User: A loop serine on this HicA family toxin from Pirellulaceae touches three separate stretches of a designed nanobody. Here is the pair.

Target: MGNQPQLPAREVIRKLKTFGFEKDRQKGSHVVMRNDSTGRSVTIPDHGNKPIRKGTLNSILRQSGVDPDAFWNA

Starting nanobody: QVQLVETGGGLVQAGGSLRLSCVASGGSLSLYAVGWFRQAPGKERDFVAGIMWSGGSTYYQDSVKGRFTISRDNAKNTVYLQMNSLKPEDTAVYYCKATRADPGNPDVLIKVWGRGTLVTVSS

Co-folded model of the target and the binder:
Amino acid sequence: MGNQPQLPAREVIRKLKTFGFEKDRQKGSHVVMRNDSTGRSVTIPDHGNKPIRKGTLNSILRQSGVDPDAFWNA
Amino acid sequence: QVQLVETGGGLVQAGGSLRLSCVASGGSLSLYAVGWFRQAPGKERDFVAGIMWSGGSTYYQDSVKGRFTISRDNAKNTVYLQMNSLKPEDTAVYYCKATRADPGNPDVLIKVWGRGTLVTVSS
């Protein structure tokens, strides 16, 4: 888990879909995704090709309940 | 196609316990996120507890935290809901729901519901 590549919002969203998340709503540049089976929601800042900051990604993973190793291998 | 059957419902006195099972057939649950939901008469179906397929991460509605435990046993193709310290307000039909991304098209979710099992908690 050392230096992980920085990902744009579209790639984070793509990976989360493989775990059963889908877009629920959008508030401006923020995409809200929800997994109906687990009851979890996460908010993804979408600034186009600009990568999501590492700290923000860590927060997204904690909120989603997705195992980080599984996320990176998705 | 995965099919889900809930078992373990019944009549129990307040303070008692029940264990619900969500048994899958026609495919493996190992890559599904699974949740328990409940619907009381005249109310909408509400989320109760959920479990991710990877890492075993769980999430609970506040009203059941500390009383209910969701778990999965992939070898038995089953997800459980252990319900302790039951209250009359827990009375409902309990449903399990399984969700995964379609392996051929991850923009499409596969969602499967069970038929439900009735839990009645008498005071």

How should I read comparisons between its variants?

Reply: Structures and binding outcomes alike come from computation, not laboratory measurement. Each variant is compared with the template, the best design so far. Changes are always in the nanobody, and numbering is sequential along each chain, not an antibody scheme. That target serine is Ser37.

User: What happens with serine 54 to alanine, threonine 99 to arginine and leucine 109 to methionine?

Reply: The variant ranks worse, with no reliable pose. In the template's CDR3, Thr99 hydrogen-bonds to target Ser37 and Leu109 rests on target Gly20 and Glu22; CDR2's Ser54 is peripheral. Arginine may be too long for threonine's place, though no change is isolated.

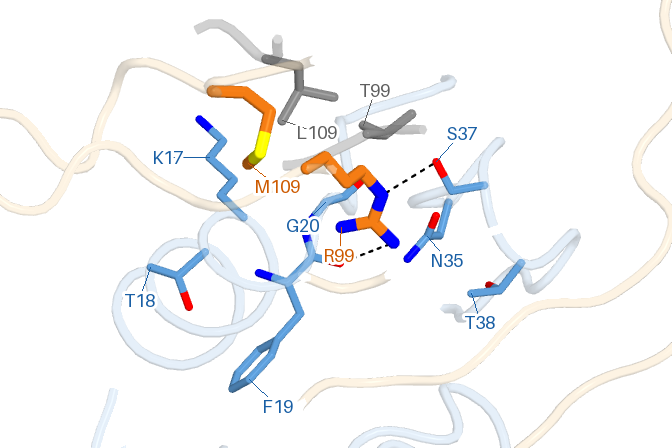
Threonine 99 to arginine and leucine 109 to methionine near target Ser37 and Gly20, with old side chains gray, new ones orange and target residues blue. Dashes in these pictures mark polar contacts in a single prediction; some don't hold up in repeat predictions, and the text doesn't count them.

User: And alanine 33 to leucine?

Reply: It is computed to be unfavorable, and its placement is uncertain. This CDR1 alanine grazes target Phe19, Asn35, Ser37 and Thr38, which probably leave little room for leucine.

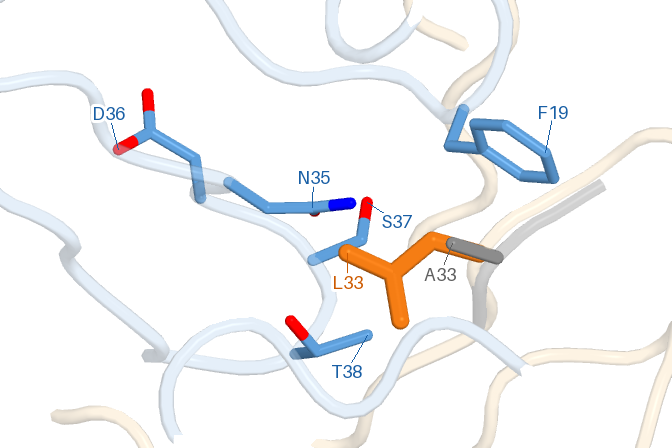
Alanine 33 to leucine, overlaid on the template's pose near target Phe19 and Ser37.

User: What about serine 57 to glycine, alanine 101 to proline and lysine 111 to aspartate?

Reply: They come out behind in the prediction, without a dependable pose. CDR2's Ser57 hydrogen-bonds to the target's Gly65 backbone, while in CDR3, Ala101 touches target Thr18 and Lys111 forms salt bridges with target Glu22 and Asp36. Aspartate would plausibly repel both acids.

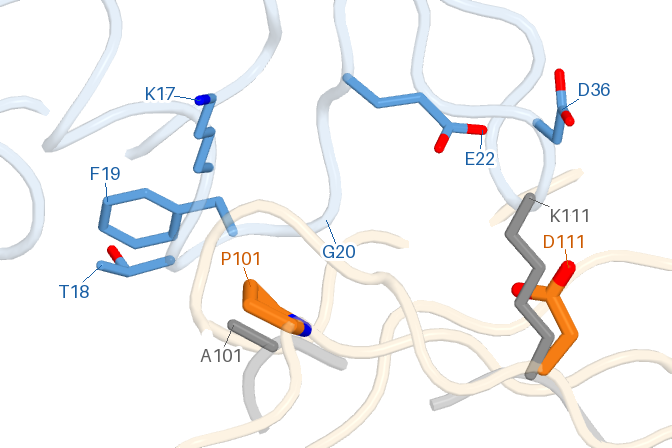
Alanine 101 to proline and lysine 111 to aspartate, overlaid near target Thr18, Glu22 and Asp36.

User: Alanine 101 to glycine?

Reply: This ranks far better and becomes the template. Where alanine leans on target Thr18, glycine makes backbone hydrogen bonds with target Lys17 and Thr18. Losing the methyl apparently lets CDR3 approach the helix end. The nanobody also gains contacts from Leu31 to target Phe19 and from Met52 to target Gly65, while its Trp53 leaves Phe19.

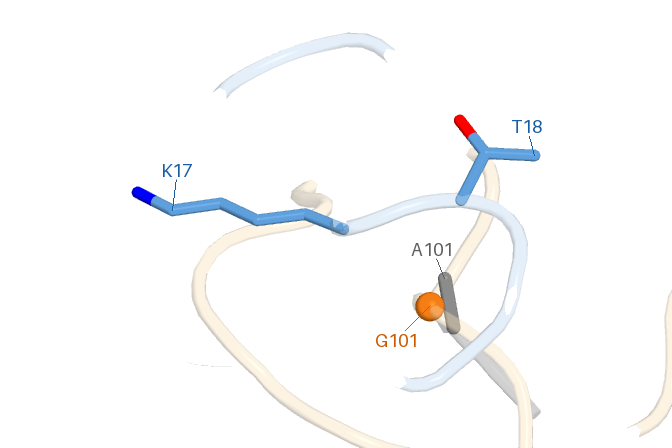
Alanine 101 to glycine beside target Lys17 and Thr18.

User: Aspartate 102 to serine with leucine 109 to isoleucine?

Reply: The pair outperforms the template in silico and is carried forward. Neither residue at 102 touches the target steadily, and isoleucine keeps target Glu22 but loses Gly20. CDR2's Met52 shifts from target Phe19 and Thr38 to Phe21 and Val66. These contacts don't clearly explain the gain.

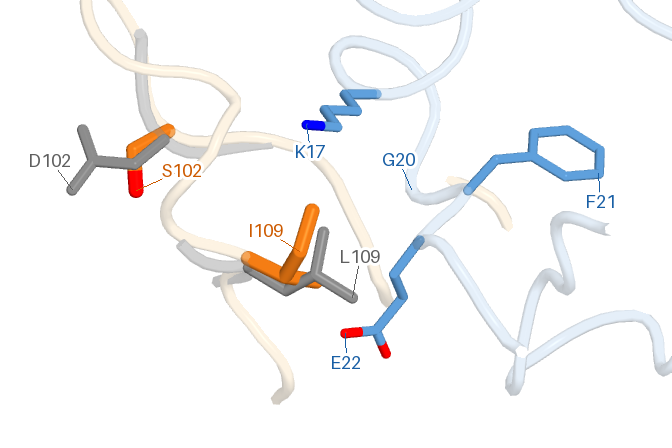
Leucine 109 to isoleucine and aspartate 102 to serine, with target Lys17, Gly20 and Glu22.

User: How does valine 34 to glutamine fare?

Reply: It falls far behind in the prediction. Either side chain at this CDR1 position only brushes the target around Ser37, yet the nanobody's Met52 loses target Phe21 and Val66. Position 34 usually faces a nanobody's core, so a polar residue may disturb the loops indirectly.

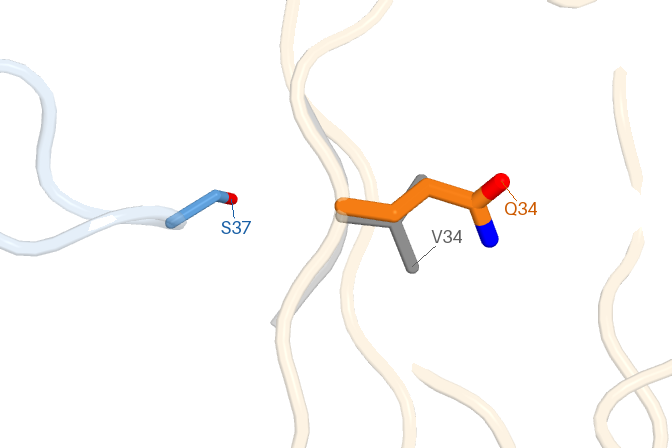
Valine 34 to glutamine near target Ser37.

User: Glycine 101 to proline with isoleucine 109 to leucine?

Reply: That ranks much worse, and no clear pose emerges. Leucine merely restores the starting residue beside target Glu22. Proline is the likelier cause, since its rigid ring and missing amide hydrogen would hinder glycine's backbone bonding to target Lys17 and Thr18.

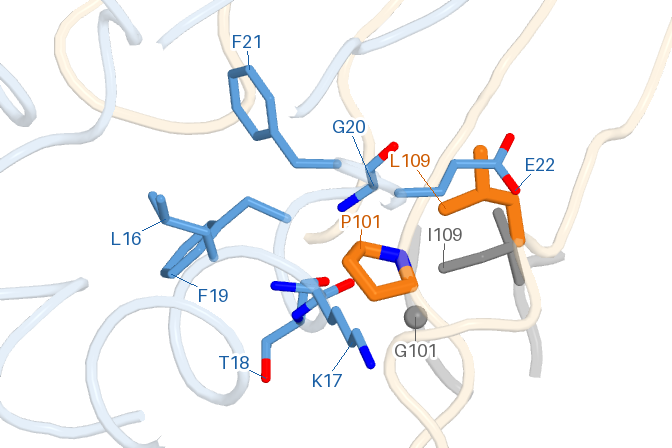
Glycine 101 to proline and isoleucine 109 to leucine, overlaid near target Lys17, Thr18 and Glu22.

User: Isoleucine 51 to methionine?

Reply: It ranks about level, so the template stays. Both residues only skim target Thr38 from CDR2. The neighboring Met52 trades target Val66 for Phe19 and Thr38, to no evident benefit.

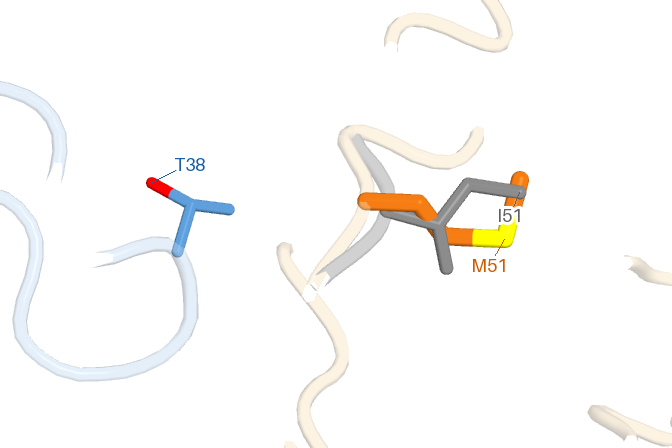
Isoleucine 51 to methionine near target Thr38.

User: What of leucine 31 to alanine, alanine 98 to leucine and proline 106 to tyrosine?

Reply: Together they are computed to be strongly unfavorable, leaving the pose unresolved. CDR1's Leu31 covers target Phe19, which alanine may be too short to reach. In CDR3, Ala98 lies near target Ser37 and Pro106 against target Lys17, where these bulkier replacements might not fit.

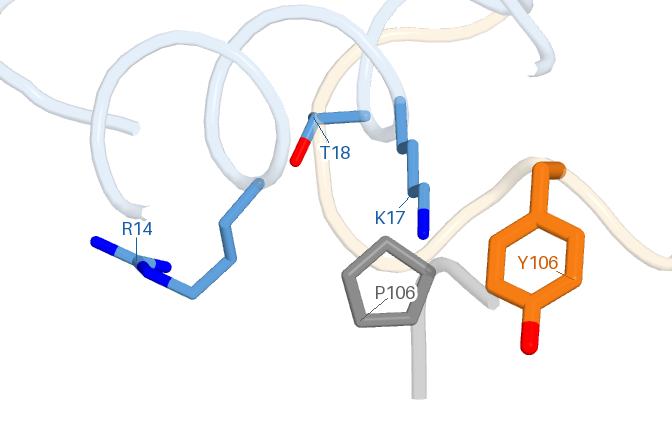
Proline 106 to tyrosine, overlaid near target Arg14, Lys17 and Thr18.

User: Glycine 101 to phenylalanine, proline 106 to isoleucine and aspartate 107 to glutamate?

Reply: This variant underperforms heavily in silico and has no trustworthy pose. All three template residues meet target Lys17, through backbone bonding, packing and a salt bridge respectively. Since even alanine trails glycine at 101, phenylalanine is a likely obstacle.

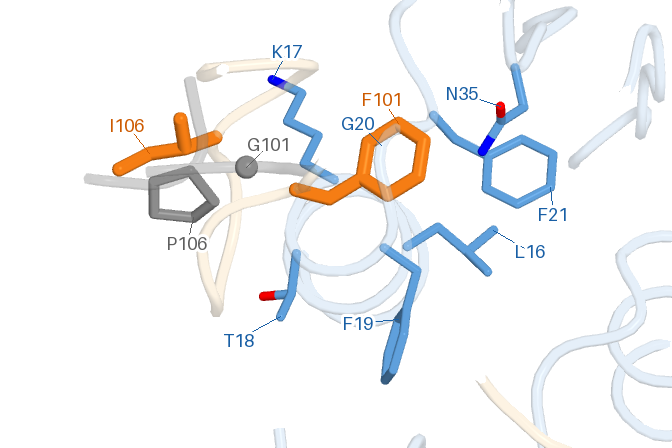
Glycine 101 to phenylalanine and proline 106 to isoleucine, overlaid near target Lys17 and Thr18.

User: Glycine 50 to aspartate, glycine 55 to aspartate and lysine 111 to threonine?

Reply: The prediction puts them far behind, with no settled pose. In CDR2, Gly50 lies near target Ser37 and Thr38, and Gly55 near target Gly65 and Asp67. Added charge could be awkward at either, and threonine cannot replace Lys111's salt bridges.

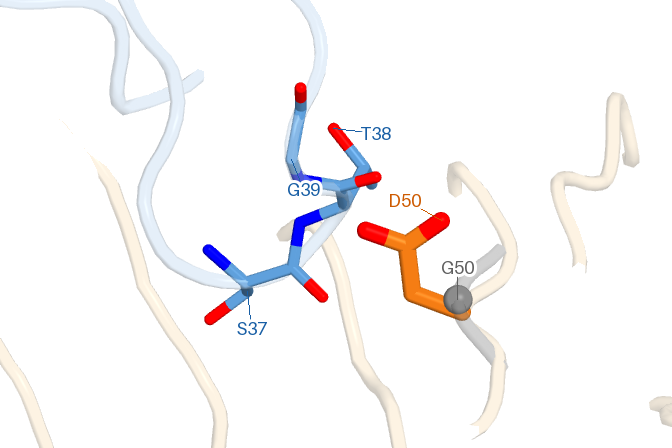
Glycine 50 to aspartate, overlaid near target Ser37, Thr38 and Gly39.

User: Leucine 31 to histidine with alanine 98 to leucine?

Reply: These rank far worse, and the docking is uncertain. Histidine is a more polar partner for target Phe19 than leucine. However, both variants altering 31 also put leucine at 98, near target Ser37, so the effects cannot be separated.

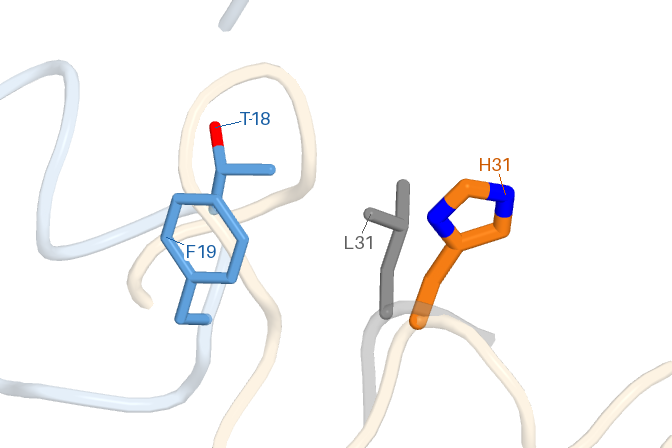
Leucine 31 to histidine, overlaid near target Thr18 and Phe19.

User: Glycine 50 to alanine with tyrosine 59 to serine?

Reply: The combination is computed to be highly unfavorable. Alanine now presses on target Thr38. Serine hydrogen-bonds to that residue's backbone but gives up the tyrosine's packing on target Thr38 and Arg40. The nanobody's Ser54 and Ser57 also gain hydrogen bonds, suggesting that these cannot offset a lost ring or crowding at 50.

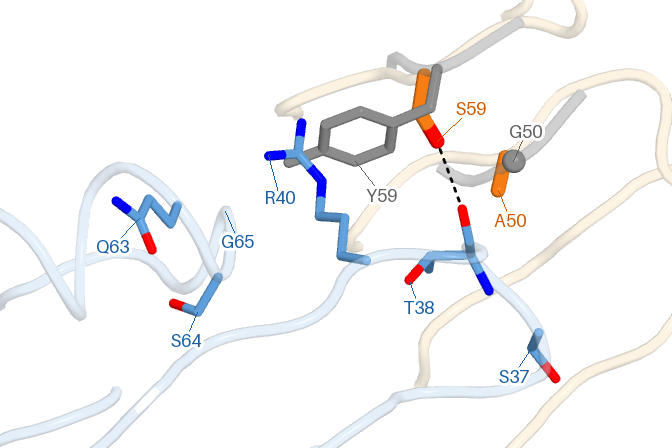
Tyrosine 59 to serine and glycine 50 to alanine near target Thr38 and Arg40.

User: Arginine 100 to serine with lysine 111 to phenylalanine?

Reply: They come out far behind in the prediction, with no firm placement. CDR3's Arg100 only skirts target Lys17 through Gly20. Phenylalanine removes the charge facing target Glu22 and Asp36, a plausible cost, although every replacement of Lys111 comes with other changes.

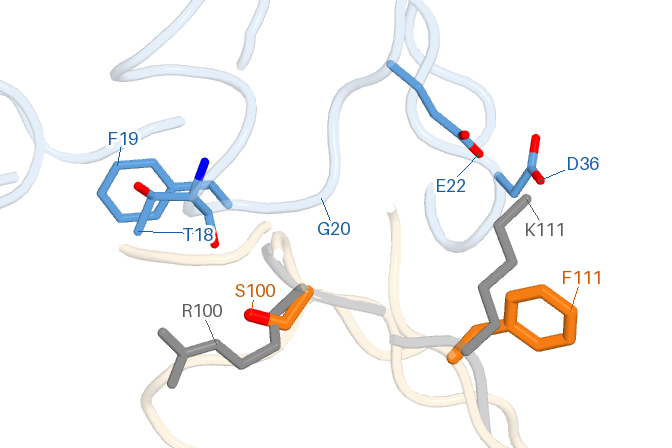
Lysine 111 to phenylalanine and arginine 100 to serine, overlaid near target Gly20, Glu22 and Asp36.

User: Proline 106 to methionine?

Reply: It underperforms by a wide margin in silico, without a credible pose. Proline sits against target Lys17 and may stiffen CDR3. Flexible, uncharged methionine perhaps gives that up and gains nothing from the basic surface nearby.

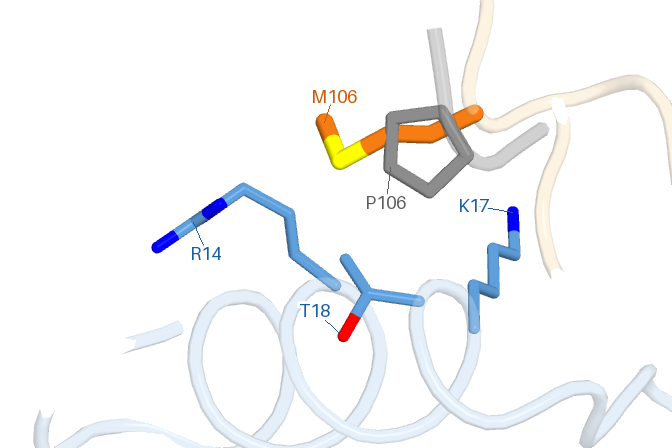
Proline 106 to methionine near target Arg14, Lys17 and Thr18.

User: Tyrosine 59 to tryptophan, lysine 97 to leucine and proline 106 to glutamate?

Reply: This ranks better and becomes the template. Tryptophan keeps target Thr38 and Arg40, and its larger ring also reaches Ser64 and Gly65. At the base of CDR3, leucine trades a salt bridge with target Asp36 for packing on Asp36 and Ser37, plus a backbone hydrogen bond to Ser37. Glutamate retains target Lys17, adds Thr18 and forms a salt bridge with Arg14, which may compensate for losing proline. No change can be credited alone.

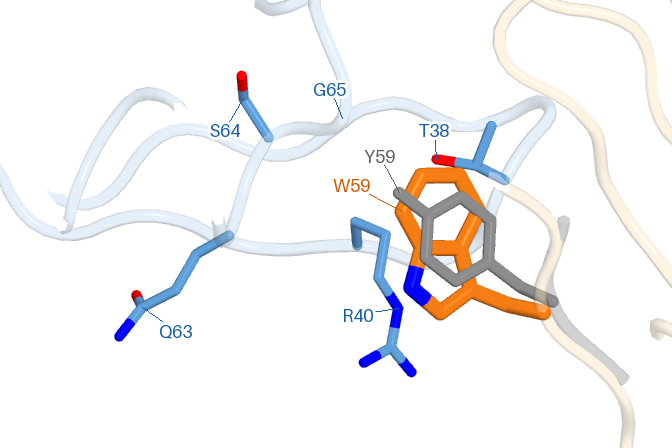
Tyrosine 59 to tryptophan near target Thr38, Arg40, Ser64 and Gly65.

User: Glycine 35 to glutamate with isoleucine 109 to lysine?

Reply: The pair ranks far worse, with no convincing pose. CDR1's Gly35 lies near target Ser37, where glutamate may lack room. Lysine might pair with target Glu22, but could sacrifice isoleucine's packing on that residue and Gly20.

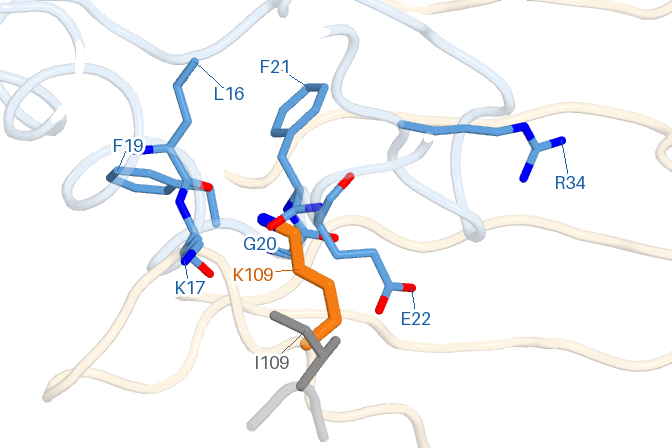
Isoleucine 109 to lysine, overlaid near target Gly20, Glu22 and Arg34.

User: Which design leads overall, and what does this target want?

Reply: The leader ranks far better than the start and has a confidently predicted interface. It carries Trp59, Leu97, Gly101, Ser102, Glu106 and Ile109.

Final nanobody: QVQLVETGGGLVQAGGSLRLSCVASGGSLSLYAVGWFRQAPGKERDFVAGIMWSGGSTWYQDSVKGRFTISRDNAKNTVYLQMNSLKPEDTAVYYCLATRGSPGNEDVIIKVWGRGTLVTVSS

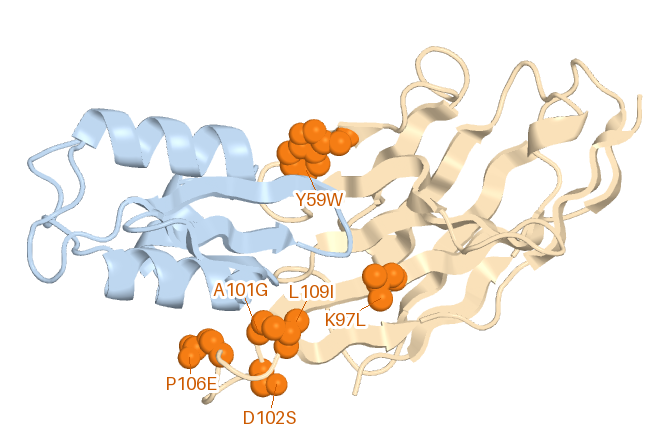
The final complex, with the target pale blue, the nanobody pale orange and the side chains that differ from the start as orange spheres.

The predictions most clearly favor glycine at nanobody position 101, bonding to the backbone of target Lys17 and Thr18. They favor enclosing target Ser37 and Thr38 with small Ala33, hydrogen-bonding Thr99 and nonpolar Leu97, Phe37 and Phe47.

Around that center, the favored nanobody has a large aromatic at 59 over target Thr38 and Arg40, and nonpolar residues at 31, 52 and 109 against target Phe19, Phe21 and Gly20 respectively. Its acids at 106 and 107 meet target Arg14 and Lys17, while its Lys111 meets target Glu22 and Asp36.

Single changes argue against leucine at 33, glutamine at 34 and methionine at 106. Combined changes suggest, less firmly, avoiding bulk at 35, 50, 98 and 101, a small residue at 59, and loss of the positive charge at 111.